Designing a helical minibinder against basic blue protein

A loop tyrosine, with a broad aromatic face and a hydroxyl that can hydrogen-bond, stands out on the surface of basic blue protein, the target here. The loops around it mix small polar residues with histidines, an aspartate and an isoleucine.

Target sequence: MARQAQGGCSASQATTVAATLLVLLFLRFHSTEATSTFTVGDTSGWTYNIQSWTNGKQFKAGDTLIFNYDASIHNVAVVDGNNYQSCRASPTSKSFSSGKDQIKLSKGRNYFICSIPGHCEAGLKLAVDAS

Starting minibinder, 77 residues: NLLIMMLIYDLRMFRRSRGRTRRKLREVRRKIREGEGDPEQNEEERERGEARLKMLEENIAILEILLPMDEQIAANQ

Backbone model:
């Protein structure tokens, strides 16, 4: 009766592969849930000439931007690159006006403007690249 | 030019809002000092007013940088 070695090798390989896959899935799952929150403009909030606030910051998909402002004087519209350049929000643009908006970044270029006339042209616009 | 006129209007409106906010803060601070009204409500109102004032003052300061002096004087009217 010489059949005992096979079961040990198979169980050990299956256990190692399963553990490795679970660790990789766990790391993948927790990596995609590890996100940061940024307050746009820090203590100054969402205001004119805001783009330089991004200097020295790295953004990832799933990070949250908080837009703080007086809702009677500003808003936040999520726009595409063309509308960002032209400072126009389309009727289909998603718009926020709560004064403390929390907006999750999509992978790639994210564009935000204040659609109140004159504000985007005065630098109330933000482009963020999220990796 | 149209952009400048829009910003002059905004600066004027922000300065008026700042004045209203300052008056509201003086009144709520008086209530806190004299023990008038609901203390918790008064403290919440003070905190909201101070936050609003800070945001207004920062936006006003930026517009004062963006606008030439003559337009800033016009916004005081």
């Amino acid at each position: 009766m010489a059949r005992q070695a096979q079961g040990g090798c198979s169980a050990s390989q299956a256990t190692t592969v399963a553990a490795t896959l679970l660790v990789l899935l766990f790391l993948r799952f927790h990596s995609t849930e590890a996100t940061s929150t940024f307050t746009v403009g820090d203590t100054s909030g969402w205001t004119y000439n805001i783009q330089s606030w991004t200097n020295g910051k790295q953004f990832k998909a799933g990070d949250t931007l908080i837009f703080n402002y007086d809702a009677s004087i500003h808003n936040v519209a999520v726009v595409d690159g063309n509308n960002y350049q032209s400072c126009r929000a389309s009727p289909t643009s998603k718009s926020f006006s709560s004064g403390k908006d929390q907006i999750k970044l999509s992978k790639g270029r994210n564009y935000f403007i204040c659609s109140i006339p004159g504000h985007c042209e005065a630098g109330l616009k933000l482009a963020v690249d999220a990796s | 030019n149209l952009l400048i006129m829009m910003l002059i209007y905004d600066l004027r409106m922000f300065r008026r809002s700042r004045g209203r906010t300052r008056r509201k803060l003086r009144e709520v601070r008086r209530k806190i000092r004299e023990g008038e009204g609901d203390p918790e409500q008064n403290e919440e109102e003070r905190e909201r007013g101070e936050a609003r004032l800070k945001m207004l003052e920062e936006n006003i300061a930026i517009l004062e940088i963006l606008l030439p002096m003559d337009e800033q004087i016009a916004a005081n009217q």

All structures and effects on binding described here are computed estimates, and none has been tested experimentally. Each mutant is made from the best design so far and compared with it. Edited positions always belong to the binder.

The first mutant is L7Y+N59D, with one edit in each of helices 1 and 2. The starting design has no reliable placement on the target, so neither old residue has assignable contacts. The mutant scores below the start. With an added ring and a new negative charge it is still unplaced, and contacts cannot explain the difference.

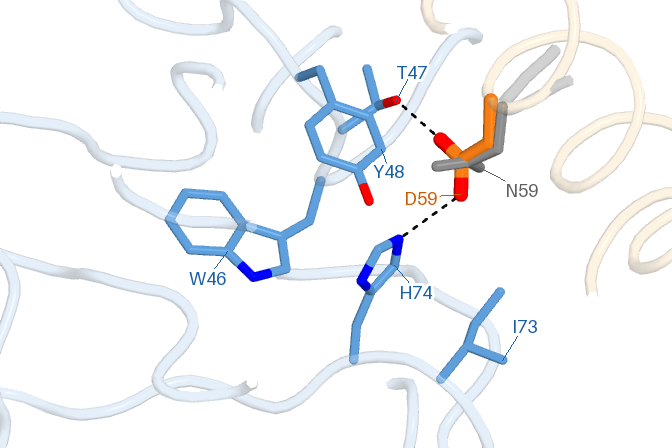
N59D near target W46, T47, Y48, I73 and H74, with the old side chain gray, the new one orange and target residues blue. Throughout, dashed lines are the polar contacts of just the one model drawn; the text counts only contacts that most of the models share.

N59Q+L63R lengthens an amide and swaps a leucine for arginine in helix 2, again with no known contacts beforehand. It comes out behind in the prediction. Its position remains uncertain, leaving no structural reason to offer.

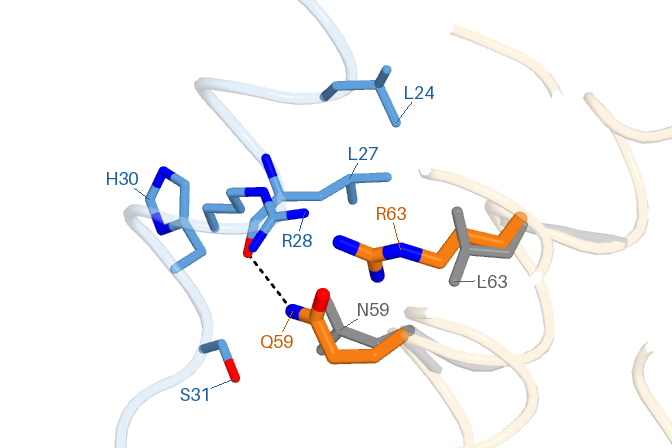
N59Q+L63R near target L24, L27, R28, H30 and S31, with the old binder overlaid on the new pose.

In helix 1, L3Q+F14A replaces two hydrophobic residues whose partners are likewise undefined. The modelled interaction gets weaker. No dependable pose emerges, so the loss of nonpolar surface is only a possible cause.

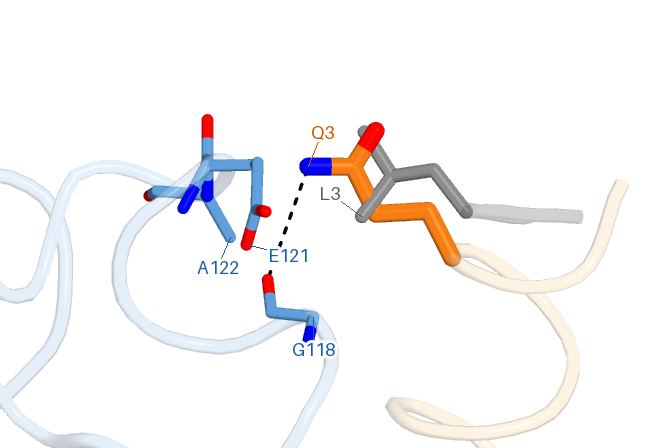
L3Q beside target G118, E121 and A122.

M13Q+M55L exchanges two methionines without assigned contacts, one for glutamine in helix 1 and one for leucine in helix 2. This mutant scores above the start and becomes the best design so far, so both edits carry forward. The binder now takes a defined position, with L55 against target Y69 and Q13 making no consistent contact. Leucine is less flexible than methionine and may seat helix 2 more firmly, although neither edit is tested alone.

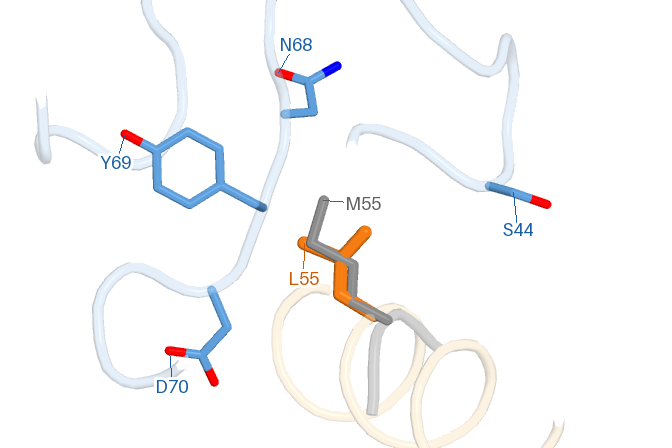
M55L among target S44, N68, Y69 and D70.

Next is F14N+L56V. Binder F14 lies against target Y48 and I73, while L56 in helix 2 meets target D70 and I73. The modelled interaction gets much weaker, and the binder loses its defined position. Both edits take nonpolar surface away from target I73, which plausibly undoes a patch shared by the two helices.

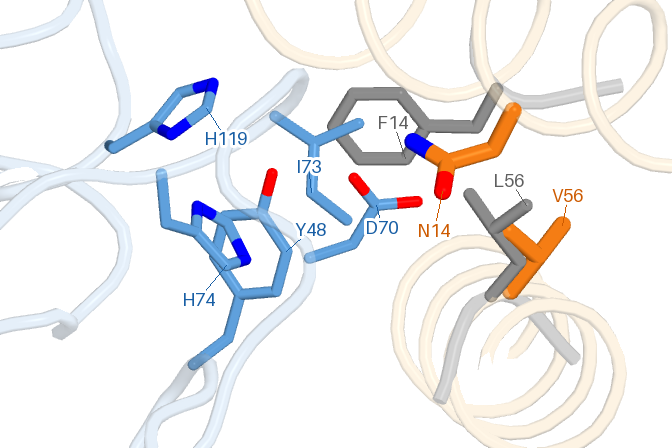
F14N+L56V overlaid on the earlier pose, near target Y48, D70, I73, H74 and H119.

N59M+L66F changes two helix 2 residues. N59 hydrogen-bonds to target T47 and H74 and touches I73, and L66 rests on target Y48. The pair comes out far behind in the prediction, with no reliable pose. Methionine cannot replace the amide's hydrogen bonds, a likely cost, though the larger ring at 66 could also interfere.

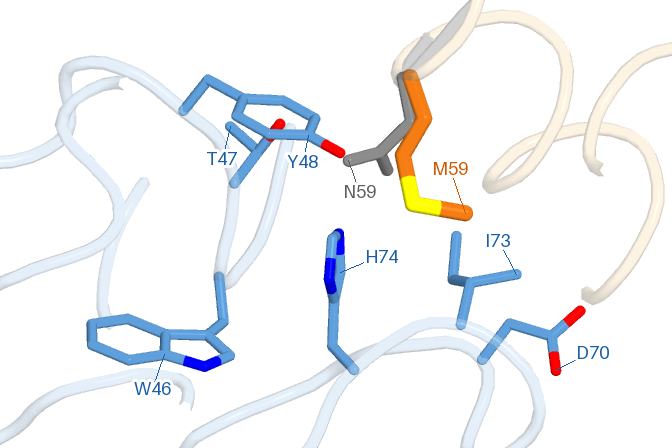
N59M overlaid on the earlier pose, near target T47, Y48, I73 and H74.

In L3R+N59L, arginine replaces a leucine that contacts target G118 and E121, and leucine replaces the asparagine bonded to target T47 and H74. The mutant scores far below the best design so far and cannot be placed with confidence. Leucine is close to asparagine in size, which hints that polarity matters at 59, but the arginine may share the blame.

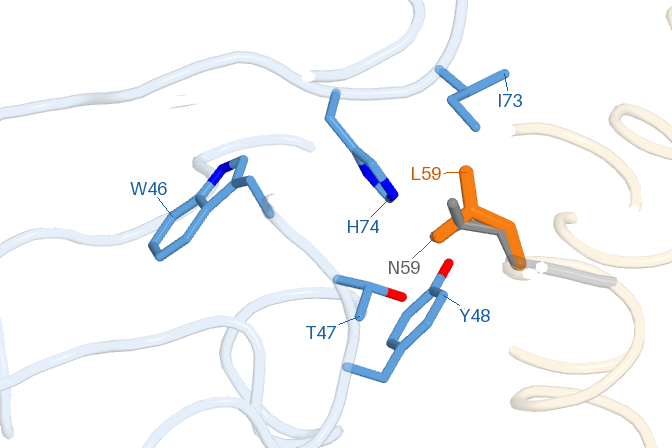
N59L overlaid on the earlier pose, near target T47, Y48, I73 and H74.

D10A+N59D alters polar residues in both helices: D10 hydrogen-bonds to and rests against target H119, and N59 bonds to target T47 and H74. The modelled interaction gets weaker and the pose becomes uncertain. Alanine has no side-chain group to bond with histidine, and aspartate keeps asparagine's shape but loses its hydrogen-bond donor. Either change could account for the result.

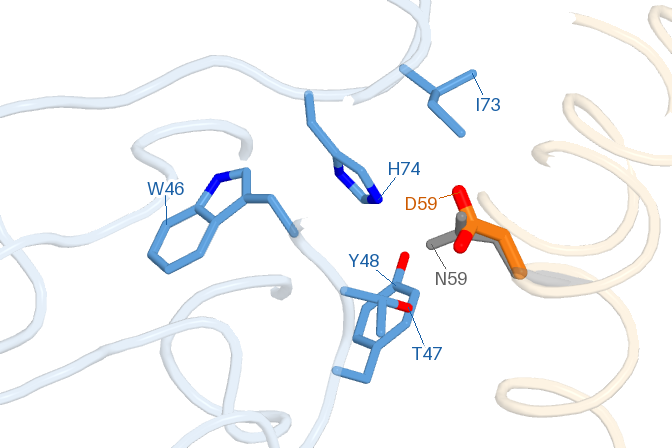
N59D overlaid on the earlier pose, near target T47, Y48, I73 and H74.

M6V+N59M shortens a helix 1 methionine that lies over target P117 and G118, and replaces the amide facing target T47 and H74. In the prediction it falls far behind, without a settled pose. Both mutants carrying N59M lose heavily, which casts suspicion on that edit, though valine also has less reach and suits a helix less well than methionine.

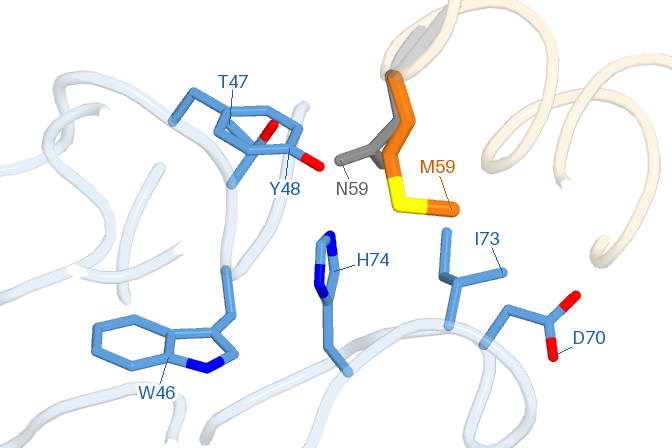
N59M overlaid on the earlier pose, near target T47, Y48, D70, I73 and H74.

N59F+L63F puts rings on successive turns of helix 2, where N59 bonds to target T47 and H74 and L63 leans on target Y48. It scores far below the best design so far. No trustworthy pose remains, perhaps because the rings crowd the loops while also removing hydrogen bonds.

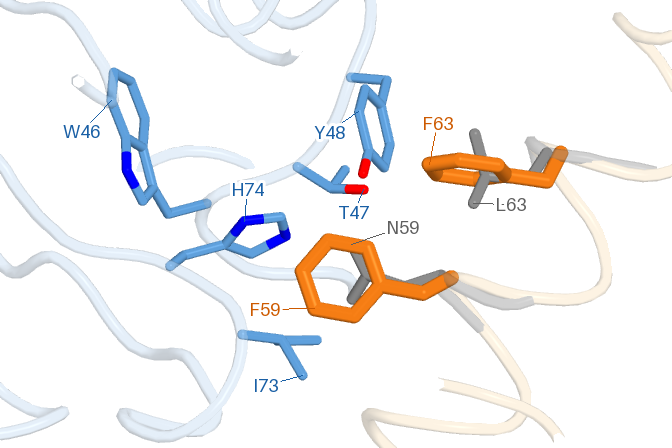
N59F+L63F overlaid on the earlier pose, near target T47, Y48, I73 and H74.

With E58R+L66K, helix 2 gains positive charge in place of a glutamate touching target S44 and a leucine touching target Y48. The modelled interaction gets weaker, and the new contacts cannot be assigned. Arginine cannot accept hydrogen bonds from hydroxyls as glutamate can, and lysine may be a poorer partner than leucine for this tyrosine.

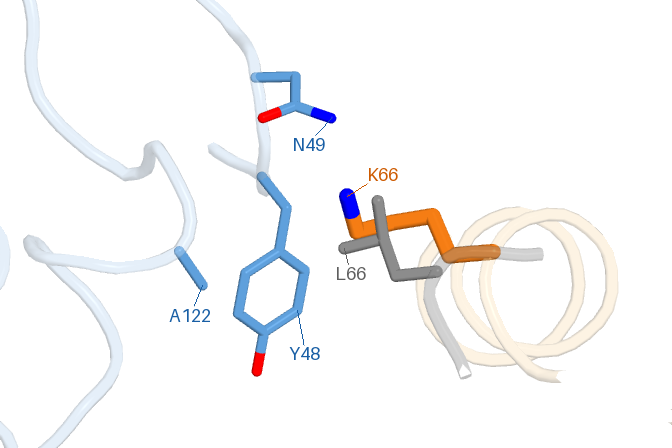
L66K beside target Y48, N49 and A122.

D10L+L63A replaces the aspartate bonded to target H119 and trims a leucine that meets target Y48. This one comes out behind in the prediction, its placement unresolved. The likely costs are a lost hydrogen bond and less cover for the tyrosine, in unknown proportions.

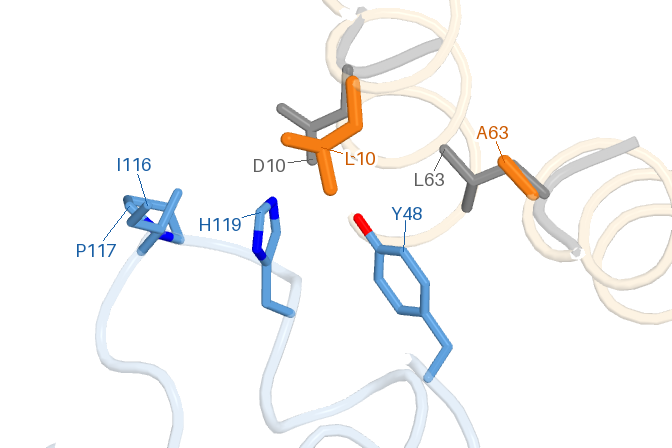
D10L+L63A overlaid on the earlier pose, near target Y48, I116, P117 and H119.

L7F+I8R edits neighbours in helix 1. L7 touches target A122, while I8 has no lasting contact with the target. The modelled interaction gets much stronger, making this the best design so far, and both edits are kept. F7 retains target A122 and also reaches Y48, whereas R8 finds no steady partner.

The rest of helix 1 adjusts too. Binder D10 gains a hydrogen bond to target Y48, Q13 meets target I73, M6 trades target P117 for H119, and L3 leaves target G118 and E121. The larger ring probably bridges two target loops and helps the helix settle around the tyrosine. An indirect benefit from R8, which replaces a hydrophobic residue with a soluble, helix-friendly one, cannot be excluded.

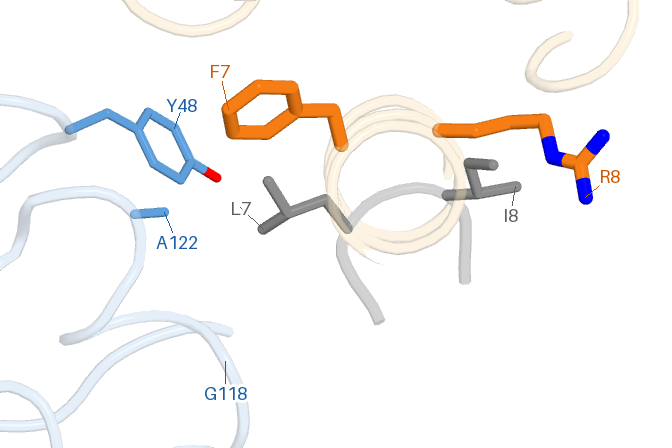
L7F+I8R with target Y48, G118 and A122.

L56V+I62L makes two conservative swaps in helix 2. L56 now rests against target D70, and I62 only grazes target S44, T47 and Y48. The mutant scores below the best design so far. V56 has no persistent contact, and L62 just brushes target T47 and Y48. Valine appears too short to reach the aspartate, with nothing gained at 62 to compensate.

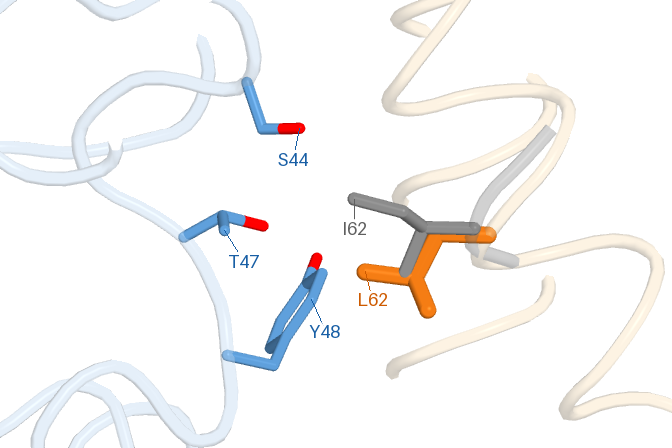
I62L beside target S44, T47 and Y48.

L2P+N59D combines an edit at the start of helix 1, where L2 has no regular partner, with one at N59, now bonded to target T47 and the backbone of S44. It comes out far behind in the prediction and loses its defined pose. Aspartate's charge and missing donor may suit this loop poorly, consistent with the other N59D mutants, and proline may also disturb the helix end.

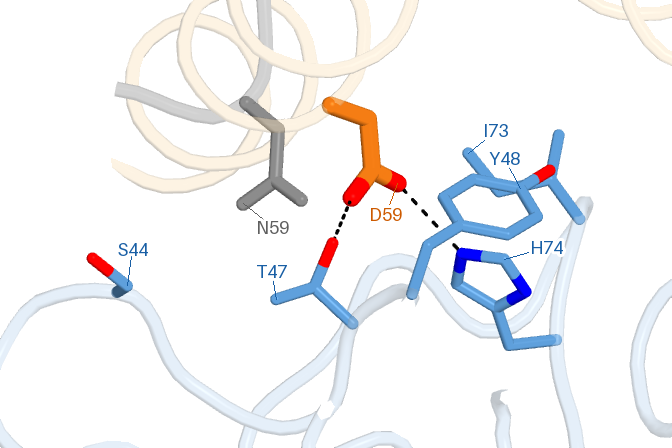
N59D among target S44, T47, Y48, I73 and H74.

L56N+I62Q puts amides in place of the leucine on target D70 and the isoleucine skimming target S44, T47 and Y48. The modelled interaction gets much weaker. N56 hardly reaches target D70, although Q62 settles against target Y48. In helix 1, F7 trades target Y48 for G118, M6 moves from target G118 and H119 to P117, and L3 regains target G118. The cost may therefore come from a wider shift that separates the binder's phenylalanine from the tyrosine.

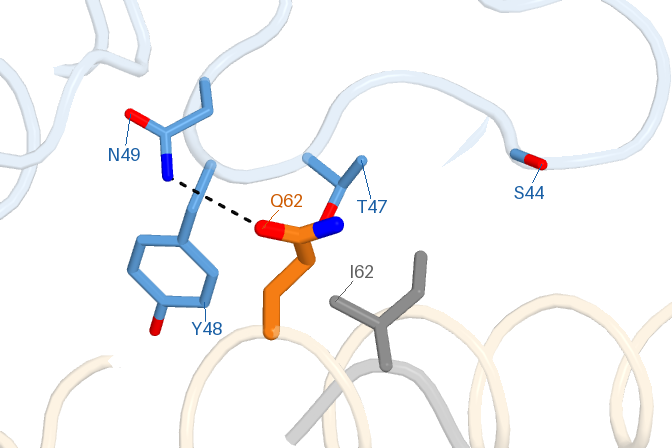
I62Q beside target S44, T47, Y48 and N49.

F14I+I62V shrinks F14, which contacts target I73, and I62, with its glancing contacts to target S44, T47 and Y48. The result scores below the best design so far. I14 touches both target D70 and I73, while V62 only grazes target T47. The contacts alone do not explain the drop, though isoleucine may fill the space less well than a flat ring.

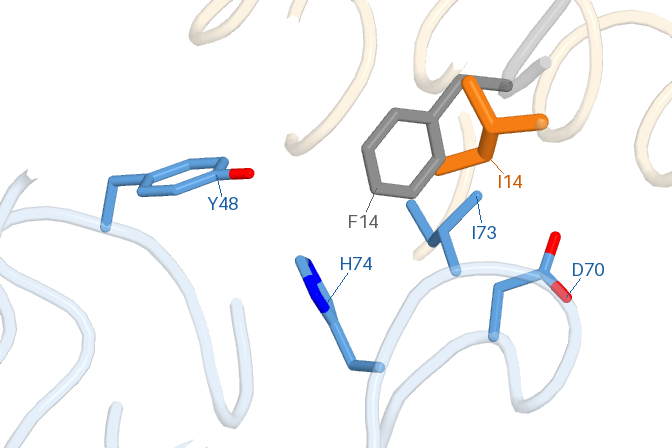
F14I among target Y48, D70, I73 and H74.

In R20S+E58L, the helix 1 arginine has no stable target contact, while E58 nestles against target T43 and S44 and hydrogen-bonds to both, including the S44 backbone. The prediction puts this mutant far behind, with no clear pose. Leucine's side chain can make none of those bonds, the likeliest explanation, although serine could also loosen helix 1.

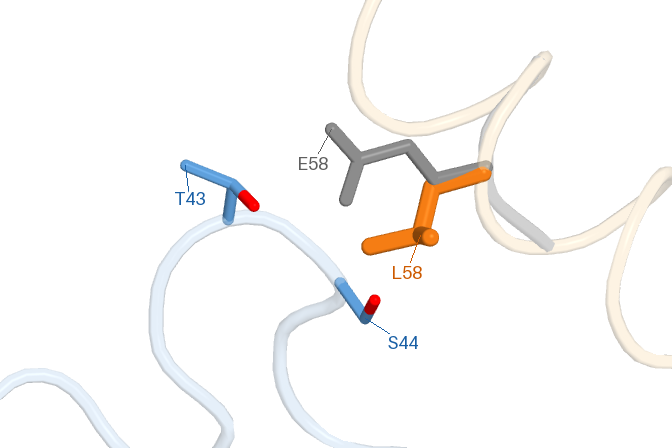
E58L overlaid on the earlier pose, near target T43 and S44.

D10F+L63F introduces a ring in each helix. D10 bonds to target Y48 and H119 and touches I73, and L63 sits against target Y48. The modelled interaction gets much weaker, and the binder can no longer be placed reliably. Lost hydrogen bonds and crowding around the tyrosine are both plausible causes.

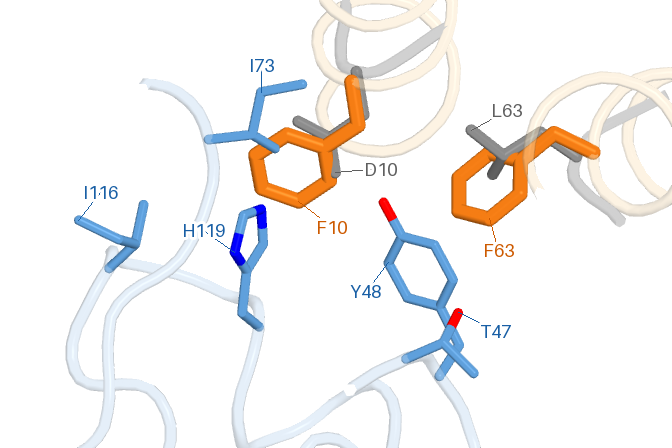
D10F+L63F overlaid on the earlier pose, near target T47, Y48, I73, I116 and H119.

The best design overall is L7F+I8R+M13Q+M55L, which scores far above the start and has a confidently predicted interface.

Its sequence: NLLIMMFRYDLRQFRRSRGRTRRKLREVRRKIREGEGDPEQNEEERERGEARLKLLEENIAILEILLPMDEQIAANQ

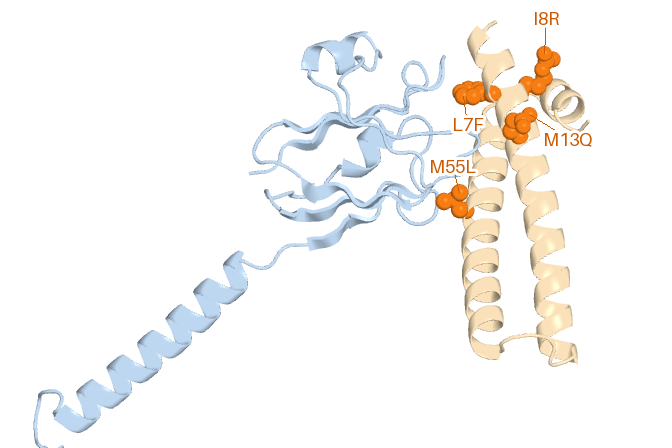
The final complex, with the target pale blue, the binder pale orange and side chains that differ from the start as orange spheres.

Against this target, the predictions favor two helices that surround target Y48 and anchor on the neighbouring loops. On binder helix 1, that means phenylalanine at 7 spanning target Y48 and A122, aspartate at 10 bonding to target Y48 and H119, and phenylalanine at 14 joining Q13 on target I73. Binder M6 covers target G118 and H119. Target D70 takes a hydrogen bond from binder S17 and a salt bridge from binder R52, though neither position is varied here.

On helix 2, they favor leucines at 55, 56 and 63, lying respectively against target N68 and Y69, against D70, and against Y48. Between them sit two polar anchors: glutamate at 58 for target T43 and S44, and asparagine at 59 for target T47 and the S44 backbone.

The predictions disfavor hydrophobic replacements at binder positions 10, 58 and 59, even near relatives of asparagine at 59, smaller residues at 14 or 56, and swapping L63 for a ring, a charge or alanine. Because every mutant pairs two edits, these preferences are inferred from the pattern across the series.